Mutants of a nanobody against a Peptidase S24-like protein from Paenibacillus

The target is a Peptidase S24-like protein from Paenibacillus, and the sequence may cover only one domain of it: MGKFFYRVNDDGMSGDYIHDGDLVLISETQYVSPNEISAIASDLDISRILLRRVTTDGSVYILVPSNPEYELESREEILVVGKVIKKVI

The starting binder is a nanobody, numbered sequentially along the chain shown: QVQLVESGGGLVQAGDSLRLSCAASGRTFLLVAAGWFRQALGKEREFVAVIRLIDGSTYYTDSVKGRFTISRDNAKNTVYLQMNSLKPEDTAVYYCARALRFRLRGLDEPEKYDYWGQGTQVTVSS

Predicted starting complex, target first:
Amino acid sequence: MGKFFYRVNDDGMSGDYIHDGDLVLISETQYVSPNEISAIASDLDISRILLRRVTTDGSVYILVPSNPEYELESREEILVVGKVIKKVI
Amino acid sequence: QVQLVESGGGLVQAGDSLRLSCAASGRTFLLVAAGWFRQALGKEREFVAVIRLIDGSTYYTDSVKGRFTISRDNAKNTVYLQMNSLKPEDTAVYYCARALRFRLRGLDEPEKYDYWGQGTQVTVSS
Repeated sequence: MGKFFYRVNDDGMSGDYIHDGDLVLISETQYVSPNEISAIASDLDISRILLRRVTTDGSVYILVPSNPEYELESREEILVVGKVIKKVI
Repeated sequence: QVQLVESGGGLVQAGDSLRLSCAASGRTFLLVAAGWFRQALGKEREFVAVIRLIDGSTYYTDSVKGRFTISRDNAKNTVYLQMNSLKPEDTAVYYCARALRFRLRGLDEPEKYDYWGQGTQVTVSS
């Protein structure tokens, strides 16, 4: 599986010291673990990536920010392209 | 991005077995579910079976339960449909499909799938 750098574009994971403008390294994976920060894309060209933890209540997926000023999001479907494995800068 | 190719169809007699294959190529690491659908002449495409890549869970339409088995070989990016105890009613073009998006439900609906194969004909004579 490959790895790629991504320039973060929101503050949703600032509780994990990941801020808008930071560079993170993402490892490509289709798997989701609740303790990891998942990279969720809006489309196949991976033009926008949202970094969130993912859980479920059995009916929907719940996207969990670590920044309390960001709201939880629920979705019936998600496109997972990877997980954050480190902050580069 | 992803191409799916079915193979293994043919003409068989009632009671026979047949194994369909669906090989995926391209950017396959994003695929999270695989399904088989079939379309008999003059009818709408219907769900047959699905396997979820995350946990390997399977689900079958009632008419094939106990006779058909969906499986996968991750190393080959290939999904199989083992069809045992075939009946003339199983005659159809069989299509494989793959989904990119995780879903908790609705994988028996064709519109939930992002990629489709060309189909392979299965004909079961009496």

Every structure and every outcome on this page was computed, not measured; none of these binders was made or tested, so all effects on binding are predictions.

The first mutant carried leucine in place of Arg103, in CDR3 of the starting sequence. It was thought to leave this binder less able to bind the target. Arg103 had packed against the target's Glu77 and formed a salt bridge with it, whereas the leucine could not be placed with confidence. Leucine is uncharged and could not replace the salt bridge, which may be part of the cost. The starting sequence remained the parent.

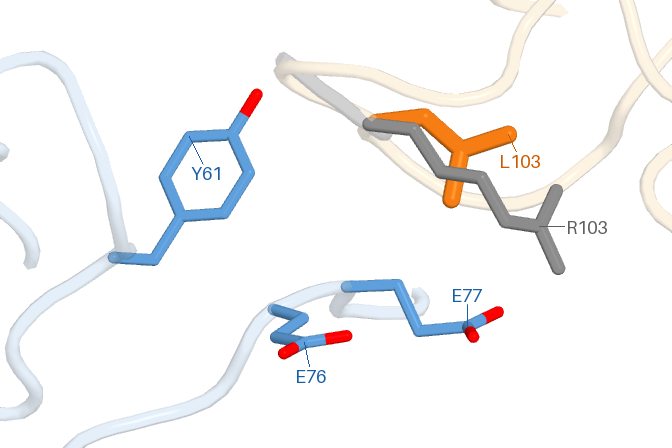
Leucine in place of Arg103, with the old side chain in gray, the new one in orange and the target's Tyr61, Glu76 and Glu77 in blue. Each close-up shows one of several predicted models, with close polar atoms joined by dashes; the text follows the consensus of the predictions, so the two can differ.

Next came glutamine in place of Leu104, also in CDR3. The substitution was predicted to be a setback. Leu104 had packed along the target's Gly58, Ser59, Val60 and Tyr61, and the model gave no reliable position for the glutamine. A polar side chain probably suited this packing role less well than a nonpolar one. The parent sequence was unchanged.

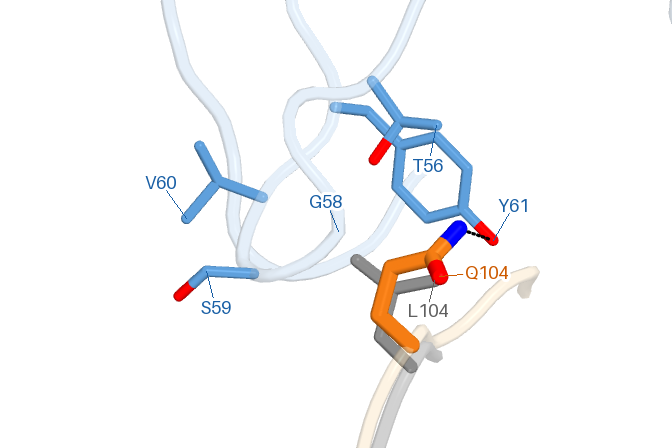
Glutamine in place of Leu104, shown with the target's Thr56, Gly58, Ser59, Val60 and Tyr61.

The following mutant had isoleucine in place of Leu31, in CDR1. Against the target, it was predicted to perform better than the parent sequence. Both side chains made only light contact with the target's Gln30, and the binder's Phe102 lost its packing on the target's Val32. These contacts do not explain the gain. Ile31 was carried forward into the new parent sequence.

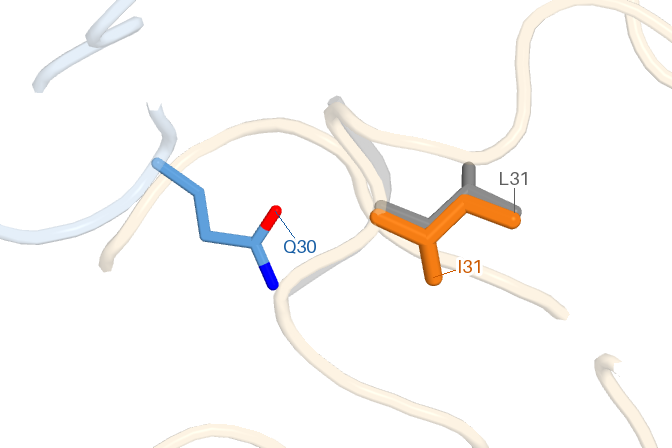
Isoleucine in place of Leu31, shown with the target's Gln30.

The same position was then given arginine in place of Ile31. This was thought to leave the binder far less able to bind the target. The isoleucine's light contact with the target's Gln30 gave way to a side chain with no dependable modelled position. A long, charged side chain was probably a poor substitute for a compact, nonpolar one here. Ile31 stayed.

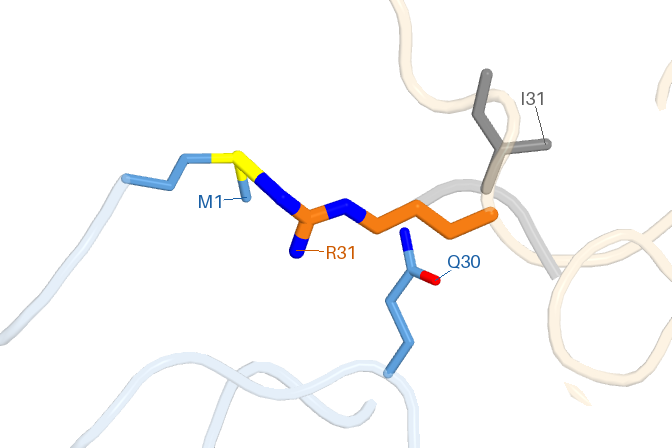
Arginine in place of Ile31, shown with the target's Met1 and Gln30.

In CDR2, serine was placed in place of Ile54. The substitution was predicted to be an improvement. Ile54 had packed on the target's Gln30 and Tyr31; Ser54 kept only the Tyr31 contact. Elsewhere, the binder's Phe102 regained packing on the target's Val32, which may have helped, although the contacts do not settle the matter. Ser54 joined Ile31 in the parent sequence.

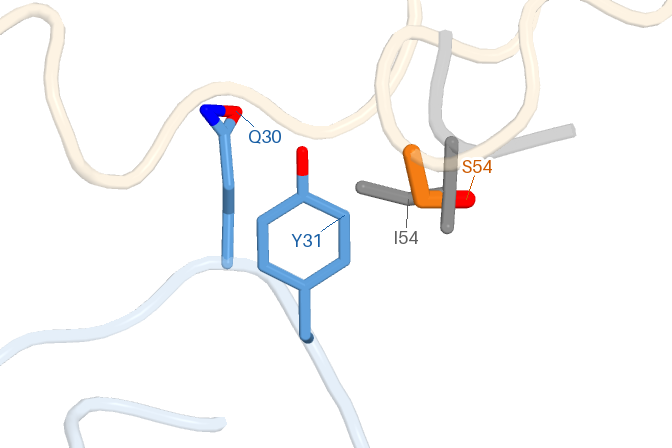
Serine in place of Ile54, shown with the target's Gln30 and Tyr31.

Another CDR3 mutant had arginine in place of Leu100. It was predicted to perform worse than the parent sequence against the target. Leu100 had packed on the target's Leu44, and Arg100 reached both Leu44 and Leu79. At the same time, the neighboring Arg101 of the binder lost its packing on the target's Ile78 and Leu79. A charged side chain was probably a poor match for these nonpolar leucines. Leu100 was retained.

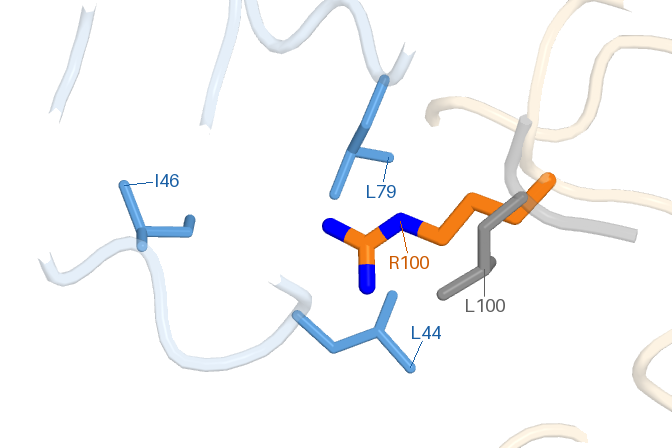
Arginine in place of Leu100, shown with the target's Leu44, Ile46 and Leu79.

Valine in place of Ile31 was the next substitution in CDR1. It was thought to leave this binder just as able to bind the target. The light contact with the target's Gln30 was the same before and after. Valine is slightly smaller but equally nonpolar, which probably explains why little changed. The parent sequence kept Ile31.

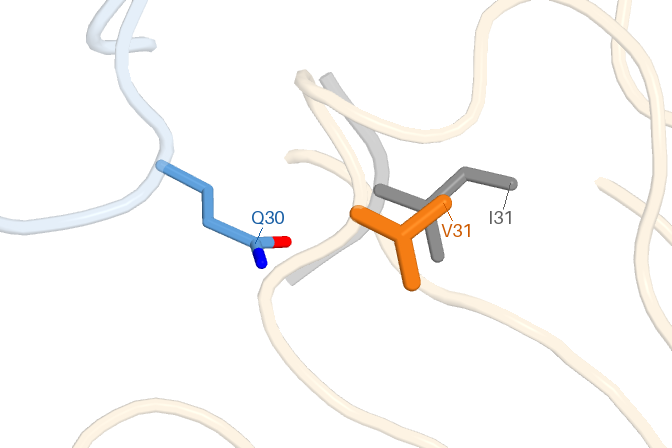
Valine in place of Ile31, shown with the target's Gln30.

A double mutant combined phenylalanine in place of Leu53, in CDR2, with tyrosine in place of Arg101, in CDR3. The pair was predicted to be an improvement. Leu53 had lightly touched the target's Gln30, and Phe53 lightly touched both Gln30 and Tyr31. Arg101 had packed on Glu77, Ile78 and Leu79 with a salt bridge to Glu77; Tyr101 kept all the packing but not the salt bridge. The backbone of the binder's Ile31 also gained a hydrogen bond to Gln30. Tyrosine's large aromatic ring probably let it keep the packing without a charge, but the two substitutions were not tested apart, so neither can be credited alone. Both entered the parent sequence.

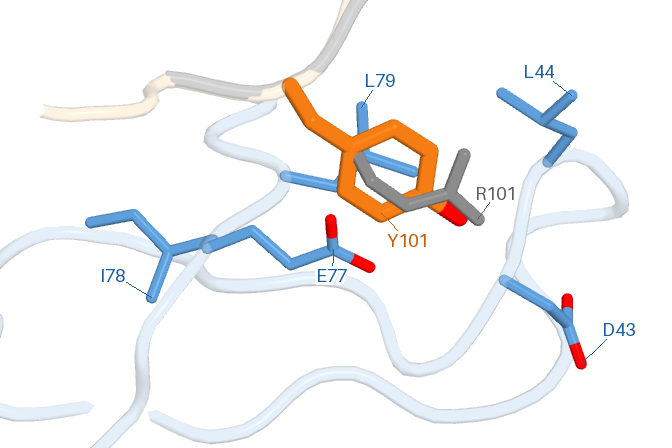
Tyrosine in place of Arg101, shown with the target's Asp43, Leu44, Glu77, Ile78 and Leu79.

Arginine in place of Phe102, in the middle of CDR3, came next. Against the target, this mutant was predicted to perform worse than the parent sequence. Phe102 had packed on the target's Gln30, Tyr31, Val32, Tyr61, Ile78 and Val80. Arg102 packed only on Tyr61, though its side chain gained a hydrogen bond to the backbone of Gln30. The backbone pairing with Ile78 survived. Nearby, Tyr101 lost its packing on Ile78, and the backbone of Arg103 lost a hydrogen bond to Tyr61. The lost nonpolar packing probably outweighed the new hydrogen bond. Phe102 was kept.

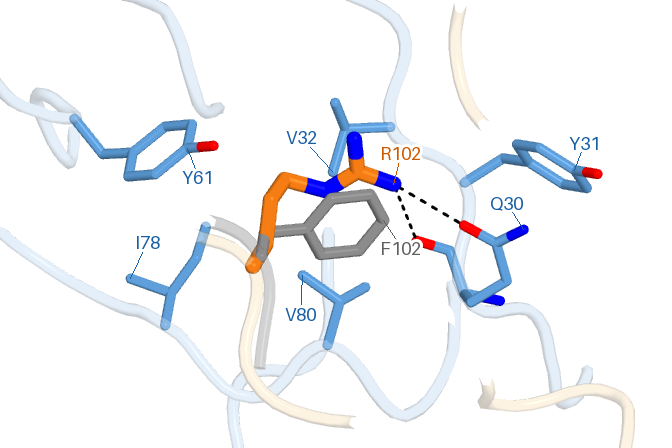
Arginine in place of Phe102, shown with the target's Gln30, Tyr31, Val32, Tyr61, Ile78 and Val80.

The next mutant returned to CDR3 with tyrosine in place of Arg103. It was thought to leave the binder less able to bind the target. The salt bridge with Glu77 was replaced by a hydrogen bond to the same residue, while packing there and the backbone hydrogen bond to Tyr61 remained. The binder's Leu104 gained packing on Thr56, and the side chain of Arg105 gained a hydrogen bond to the backbone of Ser59. The contacts do not show why these additions failed to compensate. Arg103 stayed in the parent sequence.

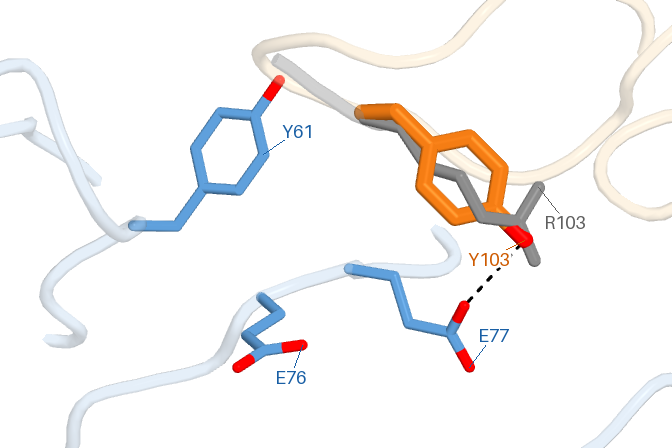
Tyrosine in place of Arg103, shown with the target's Tyr61, Glu76 and Glu77.

In CDR1, tyrosine was tried in place of Leu30. The substitution was predicted to be a setback. Leu30 had packed on the target's Val81; Tyr30 kept that contact, added packing on Ile46 and formed a hydrogen bond to Glu28. The binder's Phe29 also gained packing on Thr29 and Gln30. The mutant therefore made more contacts yet fared worse, which the contacts themselves do not explain. Leu30 was retained.

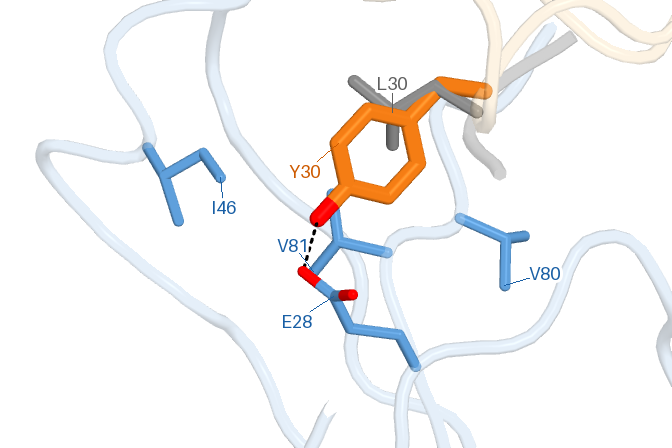
Tyrosine in place of Leu30, shown with the target's Glu28, Ile46, Val80 and Val81.

Valine in place of Arg103 was then examined. This mutant was predicted to perform on par with the parent sequence against the target. Val103 still packed on Glu77, but the salt bridge and the backbone hydrogen bond to Tyr61 were gone. The salt bridge therefore did not appear indispensable in this setting. The parent sequence kept Arg103.

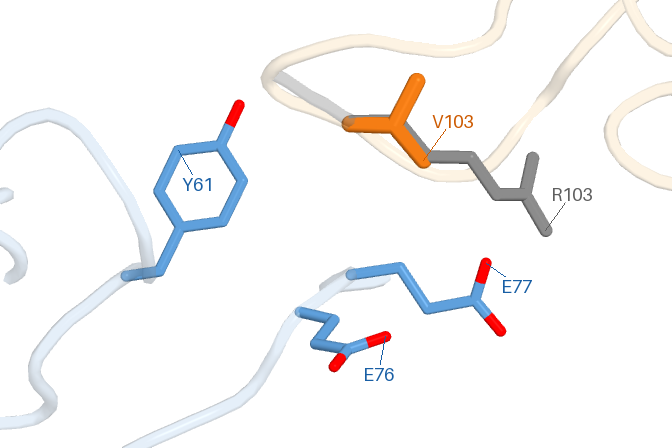
Valine in place of Arg103, shown with the target's Tyr61, Glu76 and Glu77.

At the start of the same stretch of CDR3, tyrosine took the place of Leu100. It was thought to leave this binder less able to bind the target. Both side chains packed on the target's Leu44, so the listed contacts show no loss. Tyrosine's greater bulk may have been harder to accommodate. Leu100 remained in place.

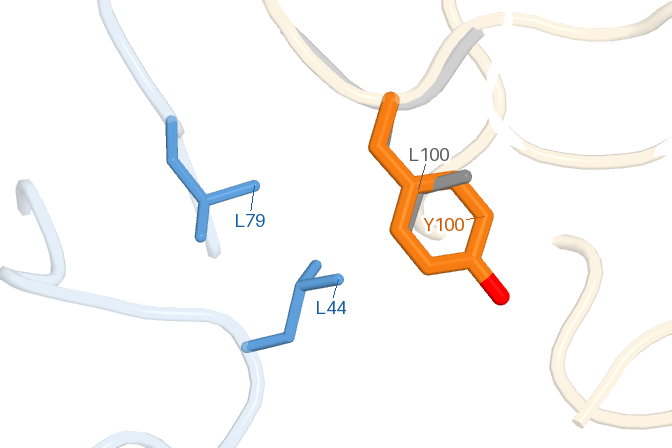
Tyrosine in place of Leu100, shown with the target's Leu44 and Leu79.

Histidine in place of Phe29, in CDR1, followed. The substitution was predicted to be a wash. Phe29 had packed on the target's Glu28, while His29 made only light contacts with Met1, Glu28, Thr29 and Gln30. The binder's Val32 gained packing on Gln30. Histidine is more polar but still aromatic, which may be why the change was tolerated. The parent sequence kept Phe29.

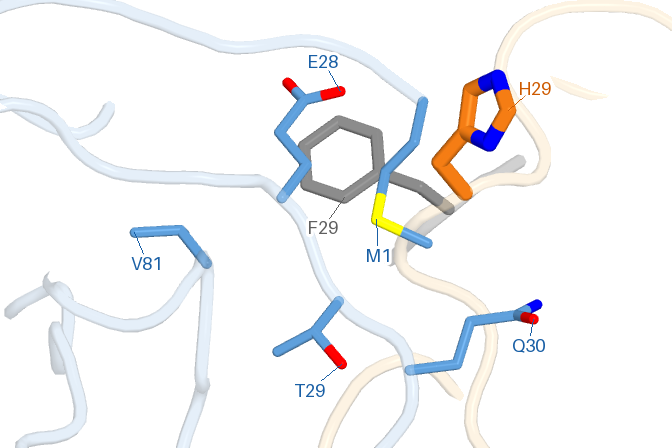
Histidine in place of Phe29, shown with the target's Met1, Glu28, Thr29, Gln30 and Val81.

Another double mutant paired asparagine in place of Phe29 with threonine in place of Tyr101. Against the target, it was predicted to perform worse than the parent sequence. Asn29 packed on Met1 and formed a hydrogen bond to Glu28, where Phe29 had packed. Thr101 kept Tyr101's packing on Ile78 and Leu79 but lost it on Glu77. The binder's Leu30 gained packing on Glu28, and its Val32 on Gln30. Both substitutions removed an aromatic ring, which may have mattered, but their separate effects are unknown. Neither was carried forward.

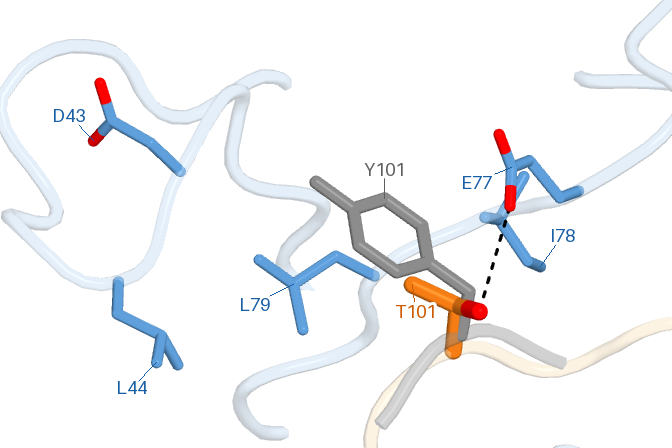
Threonine in place of Tyr101, shown with the target's Asp43, Leu44, Glu77, Ile78 and Leu79.

Alanine in place of Leu100 was the next CDR3 substitution. It was thought to leave this binder better able to bind the target. Leu100 had packed on Leu44; Ala100 touched Leu44, Ile78 and Leu79 only lightly, while the binder's Asp114 gained packing on Leu44. The smaller side chain may have relieved crowding here. Ala100 was carried forward into the parent sequence.

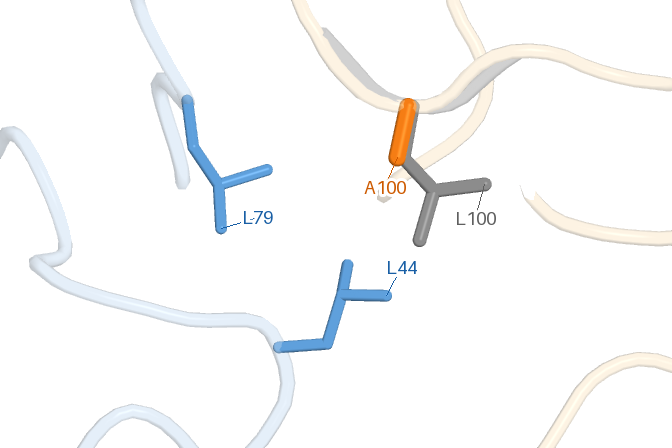
Alanine in place of Leu100, shown with the target's Leu44 and Leu79.

A further double mutant had valine in place of Arg27, in CDR1, and tryptophan in place of Asp114, in CDR3. The pair was predicted to be a large setback. Arg27 had lightly touched the target's Leu44 and Ile46, and Val27 kept no steady contact. Asp114 and Trp114 both packed on Leu44. Tryptophan is much bulkier than aspartate, which may have contributed, but the effects of the pair cannot be separated. Arg27 and Asp114 both stayed.

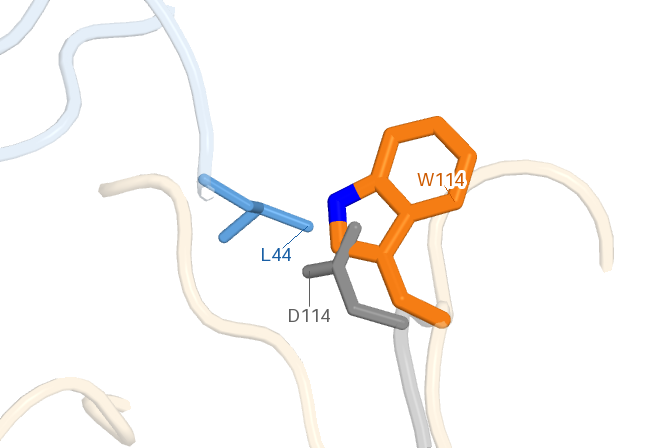
Tryptophan in place of Asp114, shown with the target's Leu44.

Leucine in place of Arg103 was then tested again, now in the updated parent sequence. Against the target, this mutant was predicted to perform far worse than the parent. Leu103 still packed on Glu77 but lost the salt bridge. The side chain of Arg105 gained a hydrogen bond to the backbone of Ser59, while Leu104 lost its packing on Gly58. The missing charge may have contributed, although valine had been tolerated in an earlier parent, so the contacts give no full explanation. Arg103 was kept.

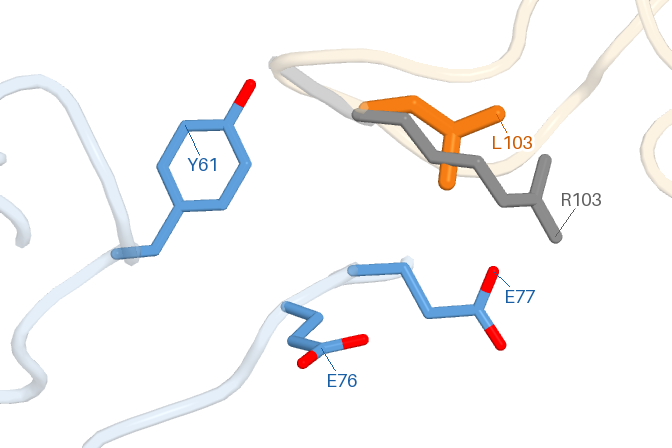
Leucine in place of Arg103 in the updated parent sequence, shown with the target's Tyr61, Glu76 and Glu77.

The best design overall was the parent sequence carrying Ile31, Phe53, Ser54, Ala100 and Tyr101, predicted to be far better than the starting binder: QVQLVESGGGLVQAGDSLRLSCAASGRTFLIVAAGWFRQALGKEREFVAVIRFSDGSTYYTDSVKGRFTISRDNAKNTVYLQMNSLKPEDTAVYYCARAAYFRLRGLDEPEKYDYWGQGTQVTVSS

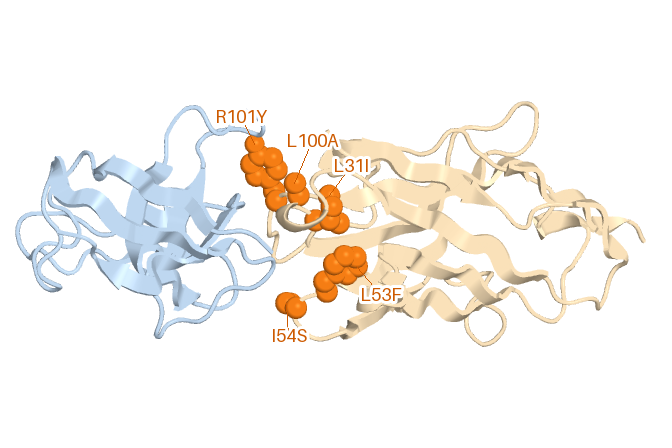
The whole final complex, with the target in pale blue, the binder in pale orange and the side chains that differ from the start as orange spheres.

The predictions favor a binder whose CDR3 carries most of the interface. Position 102 needs a large aromatic side chain to pack among Tyr31, Val32, Tyr61, Ile78 and Val80 of the target; arginine was a poor replacement. Position 104 favors nonpolar leucine along Gly58 to Tyr61 over polar glutamine. At 103, arginine facing Glu77 is the safest choice: valine matched it once, but leucine and tyrosine did not. Position 100, near Leu44, favors a small side chain, with alanine ahead of leucine and both tyrosine and arginine worse than leucine. Tyrosine at 101 packs well on Glu77, Ile78 and Leu79, but it was only ever changed alongside another residue, so its own share is uncertain.

In CDR1, position 31 favors a compact, branched nonpolar side chain such as isoleucine or valine, and arginine should be avoided. Leucine is preferred to tyrosine at 30, beside Val81, and either phenylalanine or histidine is acceptable at 29. In CDR2, serine is favored over isoleucine at 54, while phenylalanine at 53 is supported only in combination with Tyr101. Replacing Arg27 and Asp114 together is best avoided, though which of the two matters more is unknown. Added contacts alone are a weak guide, since several mutants gained them and were still predicted to bind less well.